# Side-chain replacements in a minibinder against a flavin reductase-like protein

The target was a flavin reductase-like domain-containing protein. Its binding site combined a helix, the loops around it and several nearby strands.

Target sequence: MAPEVTPEEFRDAMARFPSGVVVVTACCEDGTPRGFTASSFCSVSLEPPLVLVCLADAADSAAVFARCDHFAVSVLAPEHQPLALLFATKGADKFSDALLQPSPTGLPAVQQAPVQLDCAAYARYPAGDHTILIGRVTGVRLGEGSPMVYCEREFRSLN

Starting 85-residue minibinder: SKGDVALPGEDGLTLTNLSVKSAAEMLLDLLEKAPTEAAIQQAEQFANVQIAIWEEVVAEYNDPGAKEALATLKELKARVEELRQ

The predicted pose of the binder on its target:
């Protein structure tokens, strides 16, 4: 009888799938910013314009994203590798980095990101040990530079 | 749990010895080419956070890759300290 796929087998398989990397940010009701790094970003719908990210239920920021009405998504470039790791680090001081500046909507966004999205929270779906957070895109800002690739647990450039 | 990365199956998620070393090397290159106050602050914050983590990893596991990442992080911090003088 074949056992279930182990966590290690699953992680190894997913590591071979090339993805972009995003930083997702929101504010608490008191204005305190929170955020996390994800490679689970994808488009969902054109009309309305929807995207998703997946957030671990155990993440420090999970409570904020469970209730926020708005969040921002910044697609990262290769020069943002240290920031990607910072936002993946528990307990780190994530928001004193000069690259994090308020967007026109007031949420922190990564400066010089190839893409910045403003999102209104649209839906949330529990899925195993994660929550699928769906956002309706209300604003788009495109920057210069190429997006970063994450593959085989390494950061890579497109070129 | 080591951060807010939402992907299942990413062992060490975004905090692997390879990715940390790569980011530290990028910051060393940045400080060589353009040591602005913002770059120094970014490098200092990154080094301080990651050294604390990777010292614990090395102490517990004695892993060669972890030692190499820690050495690169300490090189980054030493460069930051030079630039602050």
């Amino acid at each position: 009888m074949a056992p279930e796929v182990t966590p290690e087998e699953f992680r190894d398989a997913m590591a071979r799938f090339p993805s972009g990397v995003v930083v997702v940010t929101a504010c608490c009701e008191d204005g305190t910013p929170r955020g996390f790094t994800a490679s689970s970003f994808c488009s969902v719908s054109l009309e309305p314009p929807l995207v998703l990210v997946c957030l671990a239920d155990a993440a420090d920021s999970a409570a904020v994203f469970a209730r926020c009405d708005h969040f921002a998504v910044s697609v990262l470039a290769p020069e943002h590798q240290p920031l990607a790791l910072l936002f993946a680090t528990k307990g780190a001081d994530k928001f004193s980095d000069a690259l994090l500046q308020p967007s026109p909507t007031g949420l922190p966004a990564v400066q010089q990101a190839p893409v910045q999205l403003d999102c209104a929270a649209y839906a949330r779906y529990p899925a195993g040990d994660h929550t699928i957070l769906i956002g309706r895109v209300t604003g788009v800002r495109l920057g210069e530079g190429s997006p970063m690739v994450y593959c085989e647990r390494e950061f890579r450039s497109l070129n | 749990s080591k951060g807010d990365v939402a992907l299942p199956g990413e062992d060490g998620l975004t905090l692997t010895n390879l990715s940390v070393k790569s980011a530290a090397e990028m910051l060393l290159d940045l400080l060589e080419k353009a040591p602005t106050e913002a770059a120094i602050q970014q490098a200092e914050q990154f080094a301080n956070v990651q050294i604390a983590i990777w010292e614990e990893v090395v102490a517990e596991y004695n892993d060669p890759g972890a030692k190499e990442a820690l050495a690169t992080l300490k090189e980054l911090k030493a460069r930051v300290e030079e630039l602050r003088q």

All structures and outcomes here were computed, so each change in binding is a prediction rather than a measurement. Each mutant was built on and compared with the best design up to that point, called the template. Target residues are marked as such, and all others belong to the binder.

## 1. V5L

V5 sat in a binder loop and made no lasting contact with the target. Lengthening it to leucine left predicted binding essentially unchanged, and the starting design remained the template. L5 found no steady partner either, which probably explains why the extra carbon mattered so little.

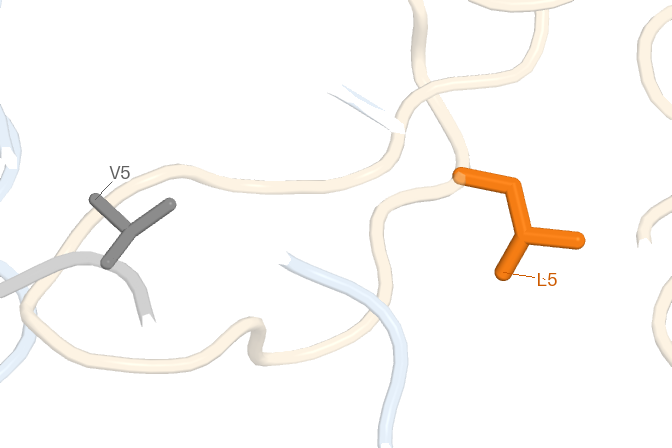
V5L is shown with the old binder overlaid on the new pose, the old side chain gray and the new one orange, with no target residue (blue in other close-ups) near enough to draw. Each close-up shows one of several predicted models, with close polar atoms joined by dashes; a bond that most other predictions lack is treated as absent in the text.

## 2. D4M + Q42I

Loop residue D4 had no stable target contact, while Q42 in helix 2 only grazed target P82, D97 and L99. Making both hydrophobic was predicted to be very harmful, and the pair was dropped. The mutant could not be placed reliably on the target, so its contacts offered no explanation, and neither replacement could be blamed alone.

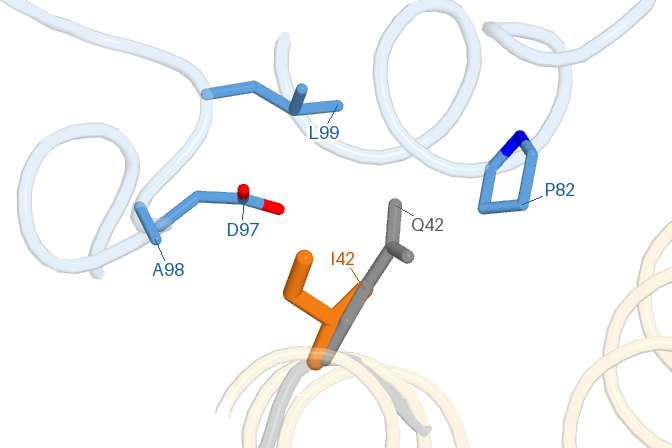
Q42I is overlaid on the earlier design's pose beside target P82, D97, A98 and L99.

## 3. T14Y

T14, in strand 2, made only glancing contact with target Y150. The tyrosine mutant outperformed the template in silico and took its place.

Y14 hydrogen-bonded to target R11, lay against target R153 and made a backbone hydrogen bond to target Y150. Nearby, L13 gained contact with target A88, and L18 with target E154. The long aromatic side chain probably reached arginines that threonine could not, helping to seat the strand.

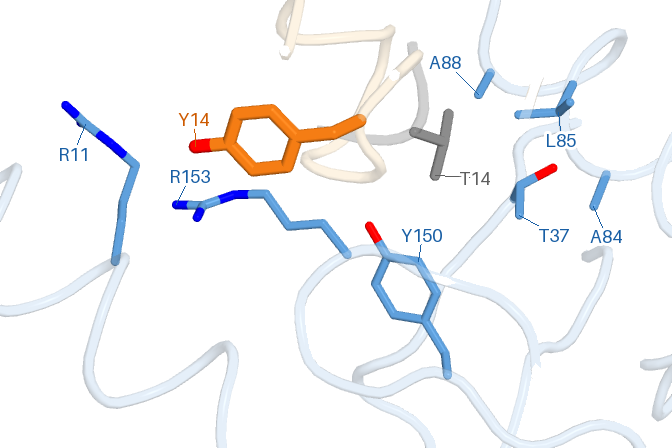
T14Y is shown with target residues including R11, Y150 and R153.

## 4. L18K

In helix 1, L18 rested against target E154. Predicted binding improved with lysine there, and L18K was carried forward. K18 touched the same glutamate without forming a clear salt bridge. A positive, flexible side chain plausibly suited this acidic neighbor better than a hydrophobic one.

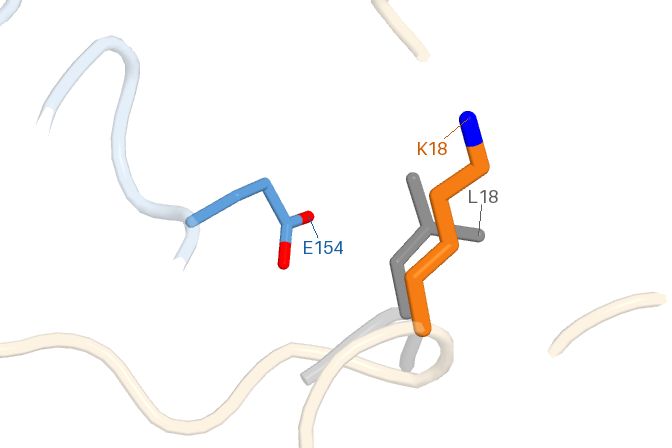
L18K is shown beside target E154.

## 5. E10R

E10, in strand 1, formed a salt bridge with target K94 and lay against target A88, the two backbones sharing a hydrogen bond. It also hydrogen-bonded to the backbone of target D60, despite their like charges. The arginine mutant scored far below the template and was discarded.

R10 formed a salt bridge with target D60 and touched target K90, but the links to target K94 and A88 disappeared. L13 also lost packing, and T16 lost its hydrogen bond to target E154. The new charge pair apparently could not make up for the original network.

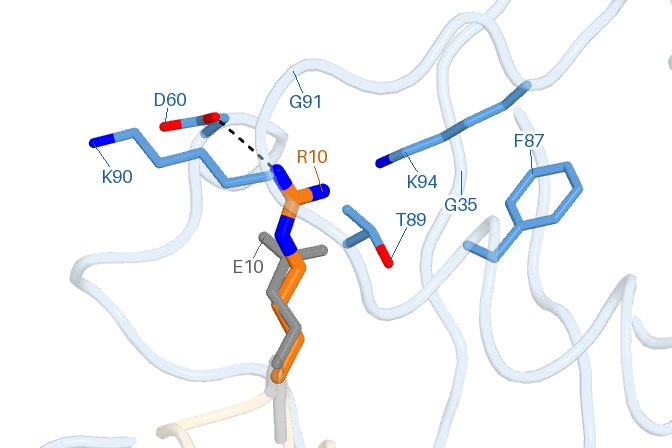
E10R is shown among target residues including D60, K90 and K94.

## 6. L13I + Q42R

L13, in strand 2, sat against a largely hydrophobic patch of target V21, T37, A84, A88, Y150 and F155. Q42 still only skimmed target P82, D97 and L99. Together, the replacements were predicted to be helpful, and both entered the template.

I13 contacted just target T37, A88 and Y150. R42 lay along target D97 and L99, forming a salt bridge with the aspartate, while S19 and S22 gained hydrogen bonds to target Q81. The charge pair and isoleucine's preference for strands were both plausible contributors, but their effects were not separated.

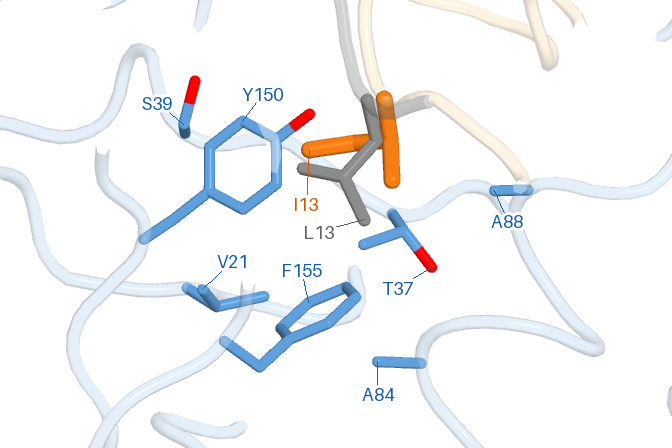
L13I is shown with target residues including V21, T37, A88, Y150 and F155.

## 7. I13Y + A23T

I13 nestled against target T37, A88 and Y150, and A23 in helix 1 met target P82. Enlarging both sharply reduced predicted binding, so the template stayed.

Y13 kept the same partners, and T23 touched target Q81, P82 and L85, hydrogen-bonding to the glutamine. However, D11, Y14 and T16 lost their hydrogen bonds to target A56, Y150 and E154, respectively. Added bulk at either position may have pushed the loop and strand out of place.

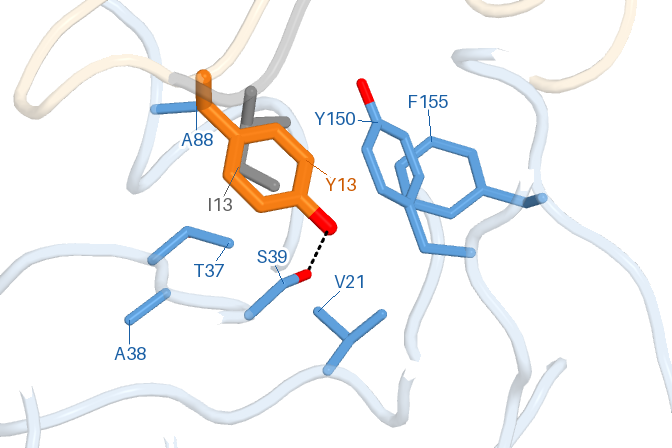
I13Y is shown with target residues including T37, A88 and Y150.

## 8. K18R

K18 lay against target E154, and this replacement preserved its charge. Arginine was predicted to be harmless but no real gain, so lysine stayed. R18 did form a salt bridge with target E154. Given the earlier leucine comparison, positive charge seemed to matter more than the exact pairing.

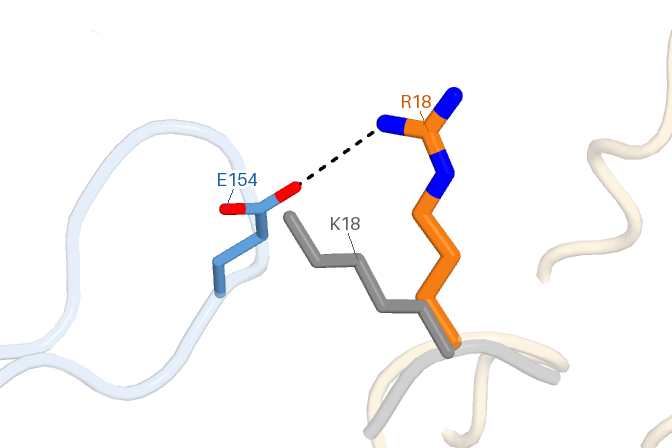
K18R is shown next to target E154.

## 9. Y14Q

Y14 leaned on target R153 and made a backbone hydrogen bond to target Y150. With glutamine there, the mutant underperformed in silico and was set aside.

Q14 kept both contacts and added a hydrogen bond to target R153, but T16 lost its hold on target E154. The rigid ring probably supported this strand better than a flexible polar chain did.

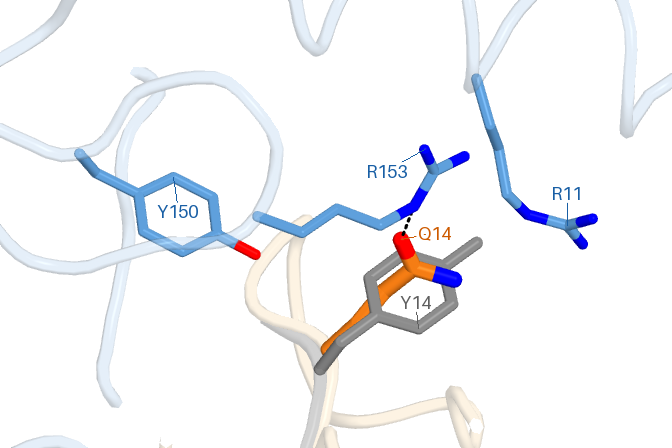
Y14Q is shown with target R11, Y150 and R153.

## 10. R42E + I53R

Both positions lay in helix 2, where R42 paired with target D97 and touched target L99, and I53 just brushed target T89. This mutant scored below the template and was not kept.

E42 lost the salt bridge and only grazed target P82, L83 and L99, while R53 scarcely reached target T89 and K90. Placing an acid near an aspartate or an arginine near a lysine could each have contributed.

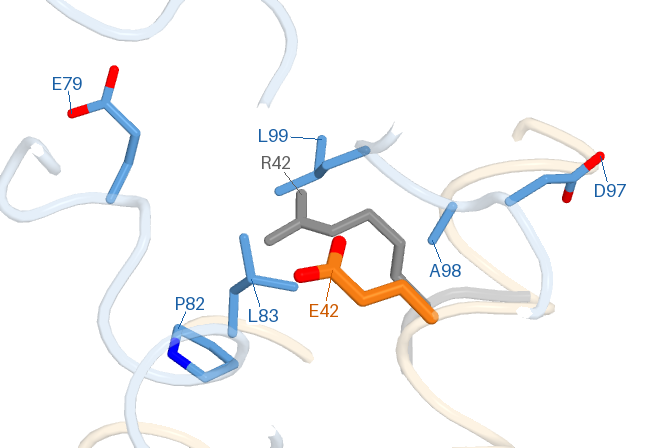
R42E is shown with target residues including P82, L83, D97 and L99.

## 11. I13L + R42K

I13, which touched target T37, A88 and Y150, went back to leucine, and R42, the partner of target D97, became lysine. Predicted binding was reduced, leaving the template as it was.

L13 regained target V21 and F155. K42 still touched target D97 and L99 but formed no salt bridge, and the hydrogen bonds from S19 and S22 to target Q81 vanished. Leucine's wider contacts and a retained positive charge apparently could not substitute for the isoleucine and arginine combination.

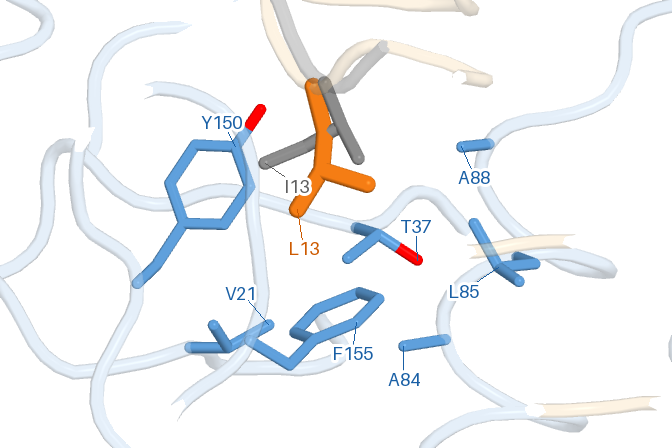
I13L is shown with target residues including V21, T37, A88, Y150 and F155.

## 12. E10Y

E10 held its salt bridge to target K94 and its backbone bond to target A88, and also touched target K90. Tyrosine was predicted to be very harmful and was rejected.

Y10 contacted only target A59. D11 also lost target F36, and T16 lost target E154. As with arginine, removing the acid seemed to unsettle contacts well beyond the position itself.

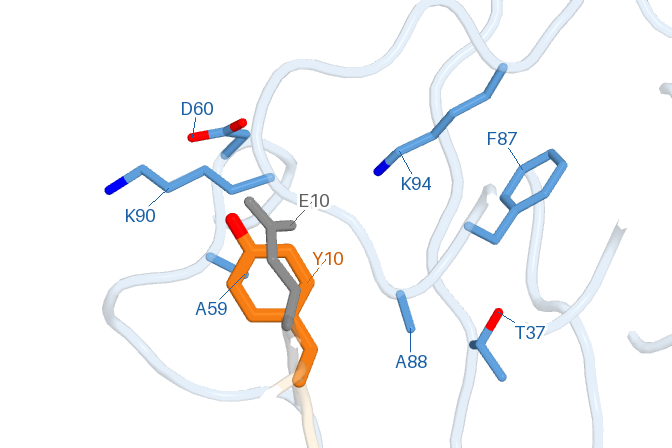
E10Y is shown with target residues including A59, A88, K90 and K94.

## 13. D11V + A23L

Loop residue D11 touched target F36 and hydrogen-bonded to the backbone of target A56, while A23 sat against target P82. The double mutant underperformed severely in silico and was dropped.

No dependable bound arrangement emerged, so any explanation is tentative. Valine lacked aspartate's hydrogen-bonding side chain, and leucine may have crowded the target helix.

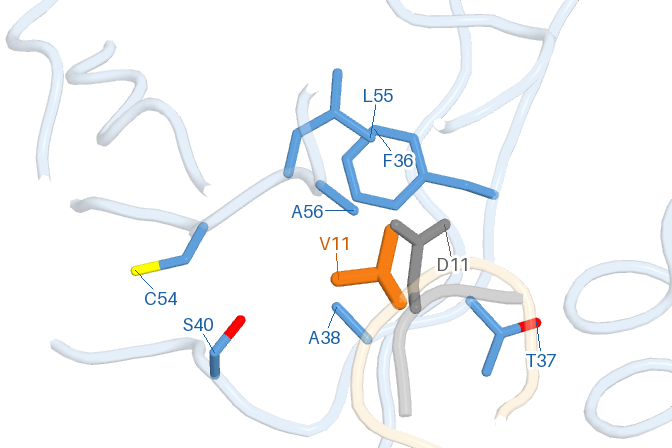
D11V is shown with target residues including F36, L55 and A56.

## 14. E10D + Y14E

E10 engaged target A88, K90 and K94, and Y14 engaged target Y150 and R153. Shortening the first and making the second acidic reduced predicted binding, so neither replacement was kept.

D10 retained the backbone bond to target A88 and formed salt bridges with both lysines. E14 kept tyrosine's contacts and added a salt bridge to target R153. Yet T16 again lost target E154, as it had with Y14Q. That resemblance suggested a cost from losing the ring, though the shorter acid may also have mattered.

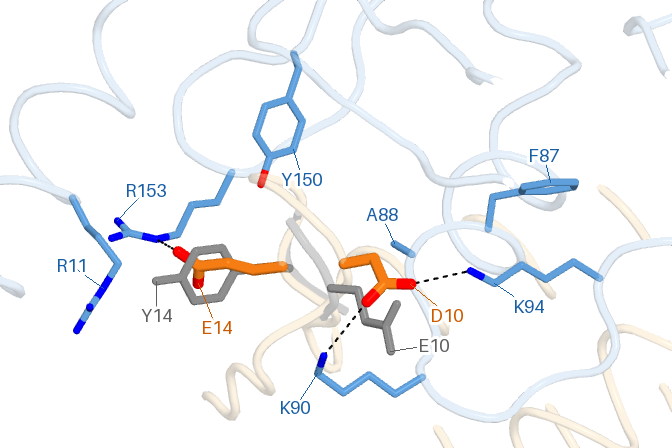
E10D + Y14E is shown with target residues including A88, K90, K94, Y150 and R153.

## 15. V49Y

V49, in helix 2, contacted target T89 and A92. The tyrosine mutant scored about level with the template, so valine remained. Y49 touched target L86 and A92 and hydrogen-bonded to the backbone of target D93, while S22 lost its bond to target Q81. There appeared to be room for a ring, with gains and losses roughly balancing.

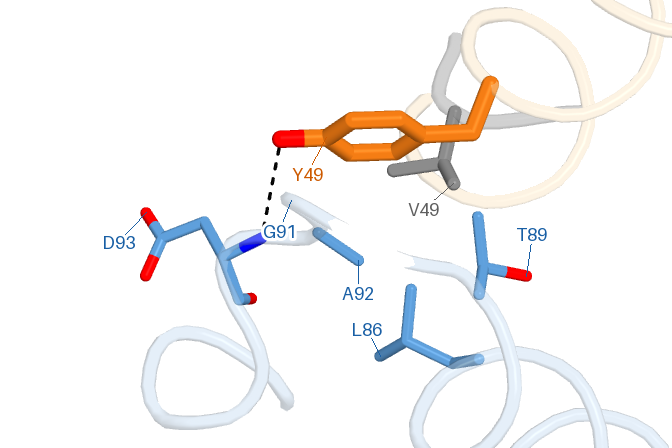
V49Y is shown with target L86, T89, G91, A92 and D93.

## 16. E10W + L27W

Tryptophan replaced both E10, the partner of target A88, K90 and K94, and L27, which met target P82 from helix 1. Predicted binding fell steeply, and the template was retained.

The modelled complex was too uncertain to interpret. The result agreed with the other losses of acid at position 10, although bulk at position 27 could have added to it.

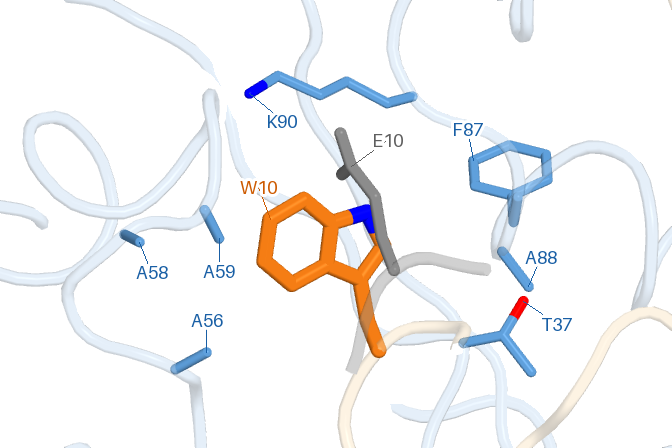
E10W is shown with target residues including A59, A88 and K90.

## 17. Q45N + Q50F

In helix 2, Q45 touched target L86 and hydrogen-bonded to the backbone of target D93, while Q50 hydrogen-bonded to target T89. This mutant scored above the template and replaced it.

N45 kept the bond to target D93, and F50 settled against target L85 and L86. Meanwhile, L15 lost contact with target L85, and V49 with target T89. Covering the leucines with an aromatic ring plausibly outweighed the lost hydrogen bond, but neither replacement was tested alone.

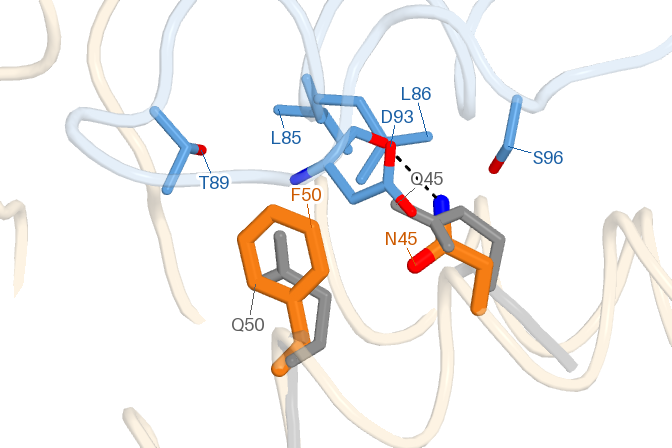
Q45N + Q50F is shown with target L85, L86, T89, D93 and S96.

## The resulting design and the target's preferences

The best design carried L13I + T14Y + L18K + Q42R + Q45N + Q50F and far outperformed the start in silico, with a confidently modelled interface.

Final sequence: SKGDVALPGEDGIYLTNKSVKSAAEMLLDLLEKAPTEAAIQRAENFANVFIAIWEEVVAEYNDPGAKEALATLKELKARVEELRQ

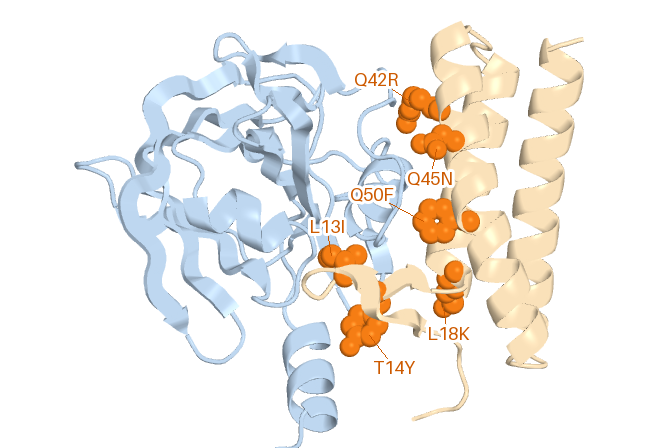
The whole final complex is shown with the target pale blue, the binder pale orange and side chains that differ from the start as orange spheres.

Along the binder's strands and their connecting loop, the predictions favored an acid at position 10 facing target K94, with backbone pairing to target A88. They also favored tyrosine at 14, beside target R11, Y150 and R153. In the best design, compact, hydrophobic I13 sat between them, while D11 and T16 hydrogen-bonded to target A56 and E154.

In helix 1, the predictions favored lysine or arginine at 18, near target E154. S19 and S22 bonded to target Q81, and small A23 joined L27 against target P82. In helix 2, F46 and F50 covered the hydrophobic face formed by target P82, L85 and L86, R42 paired with target D97, and N45 bonded to target D93. Support for the choices at 13, 42, 45 and 50 came only from paired replacements, while positions 5 and 49 tolerated the alternatives tried.

The predictions argued against large non-acidic residues at 10 and against removing the ring at 14. Less directly, they disfavored extra bulk at 13 or 23 and the loss of D11 or R42. New salt bridges or hydrogen bonds did not pay off in the models when the existing strand contacts were lost along the way.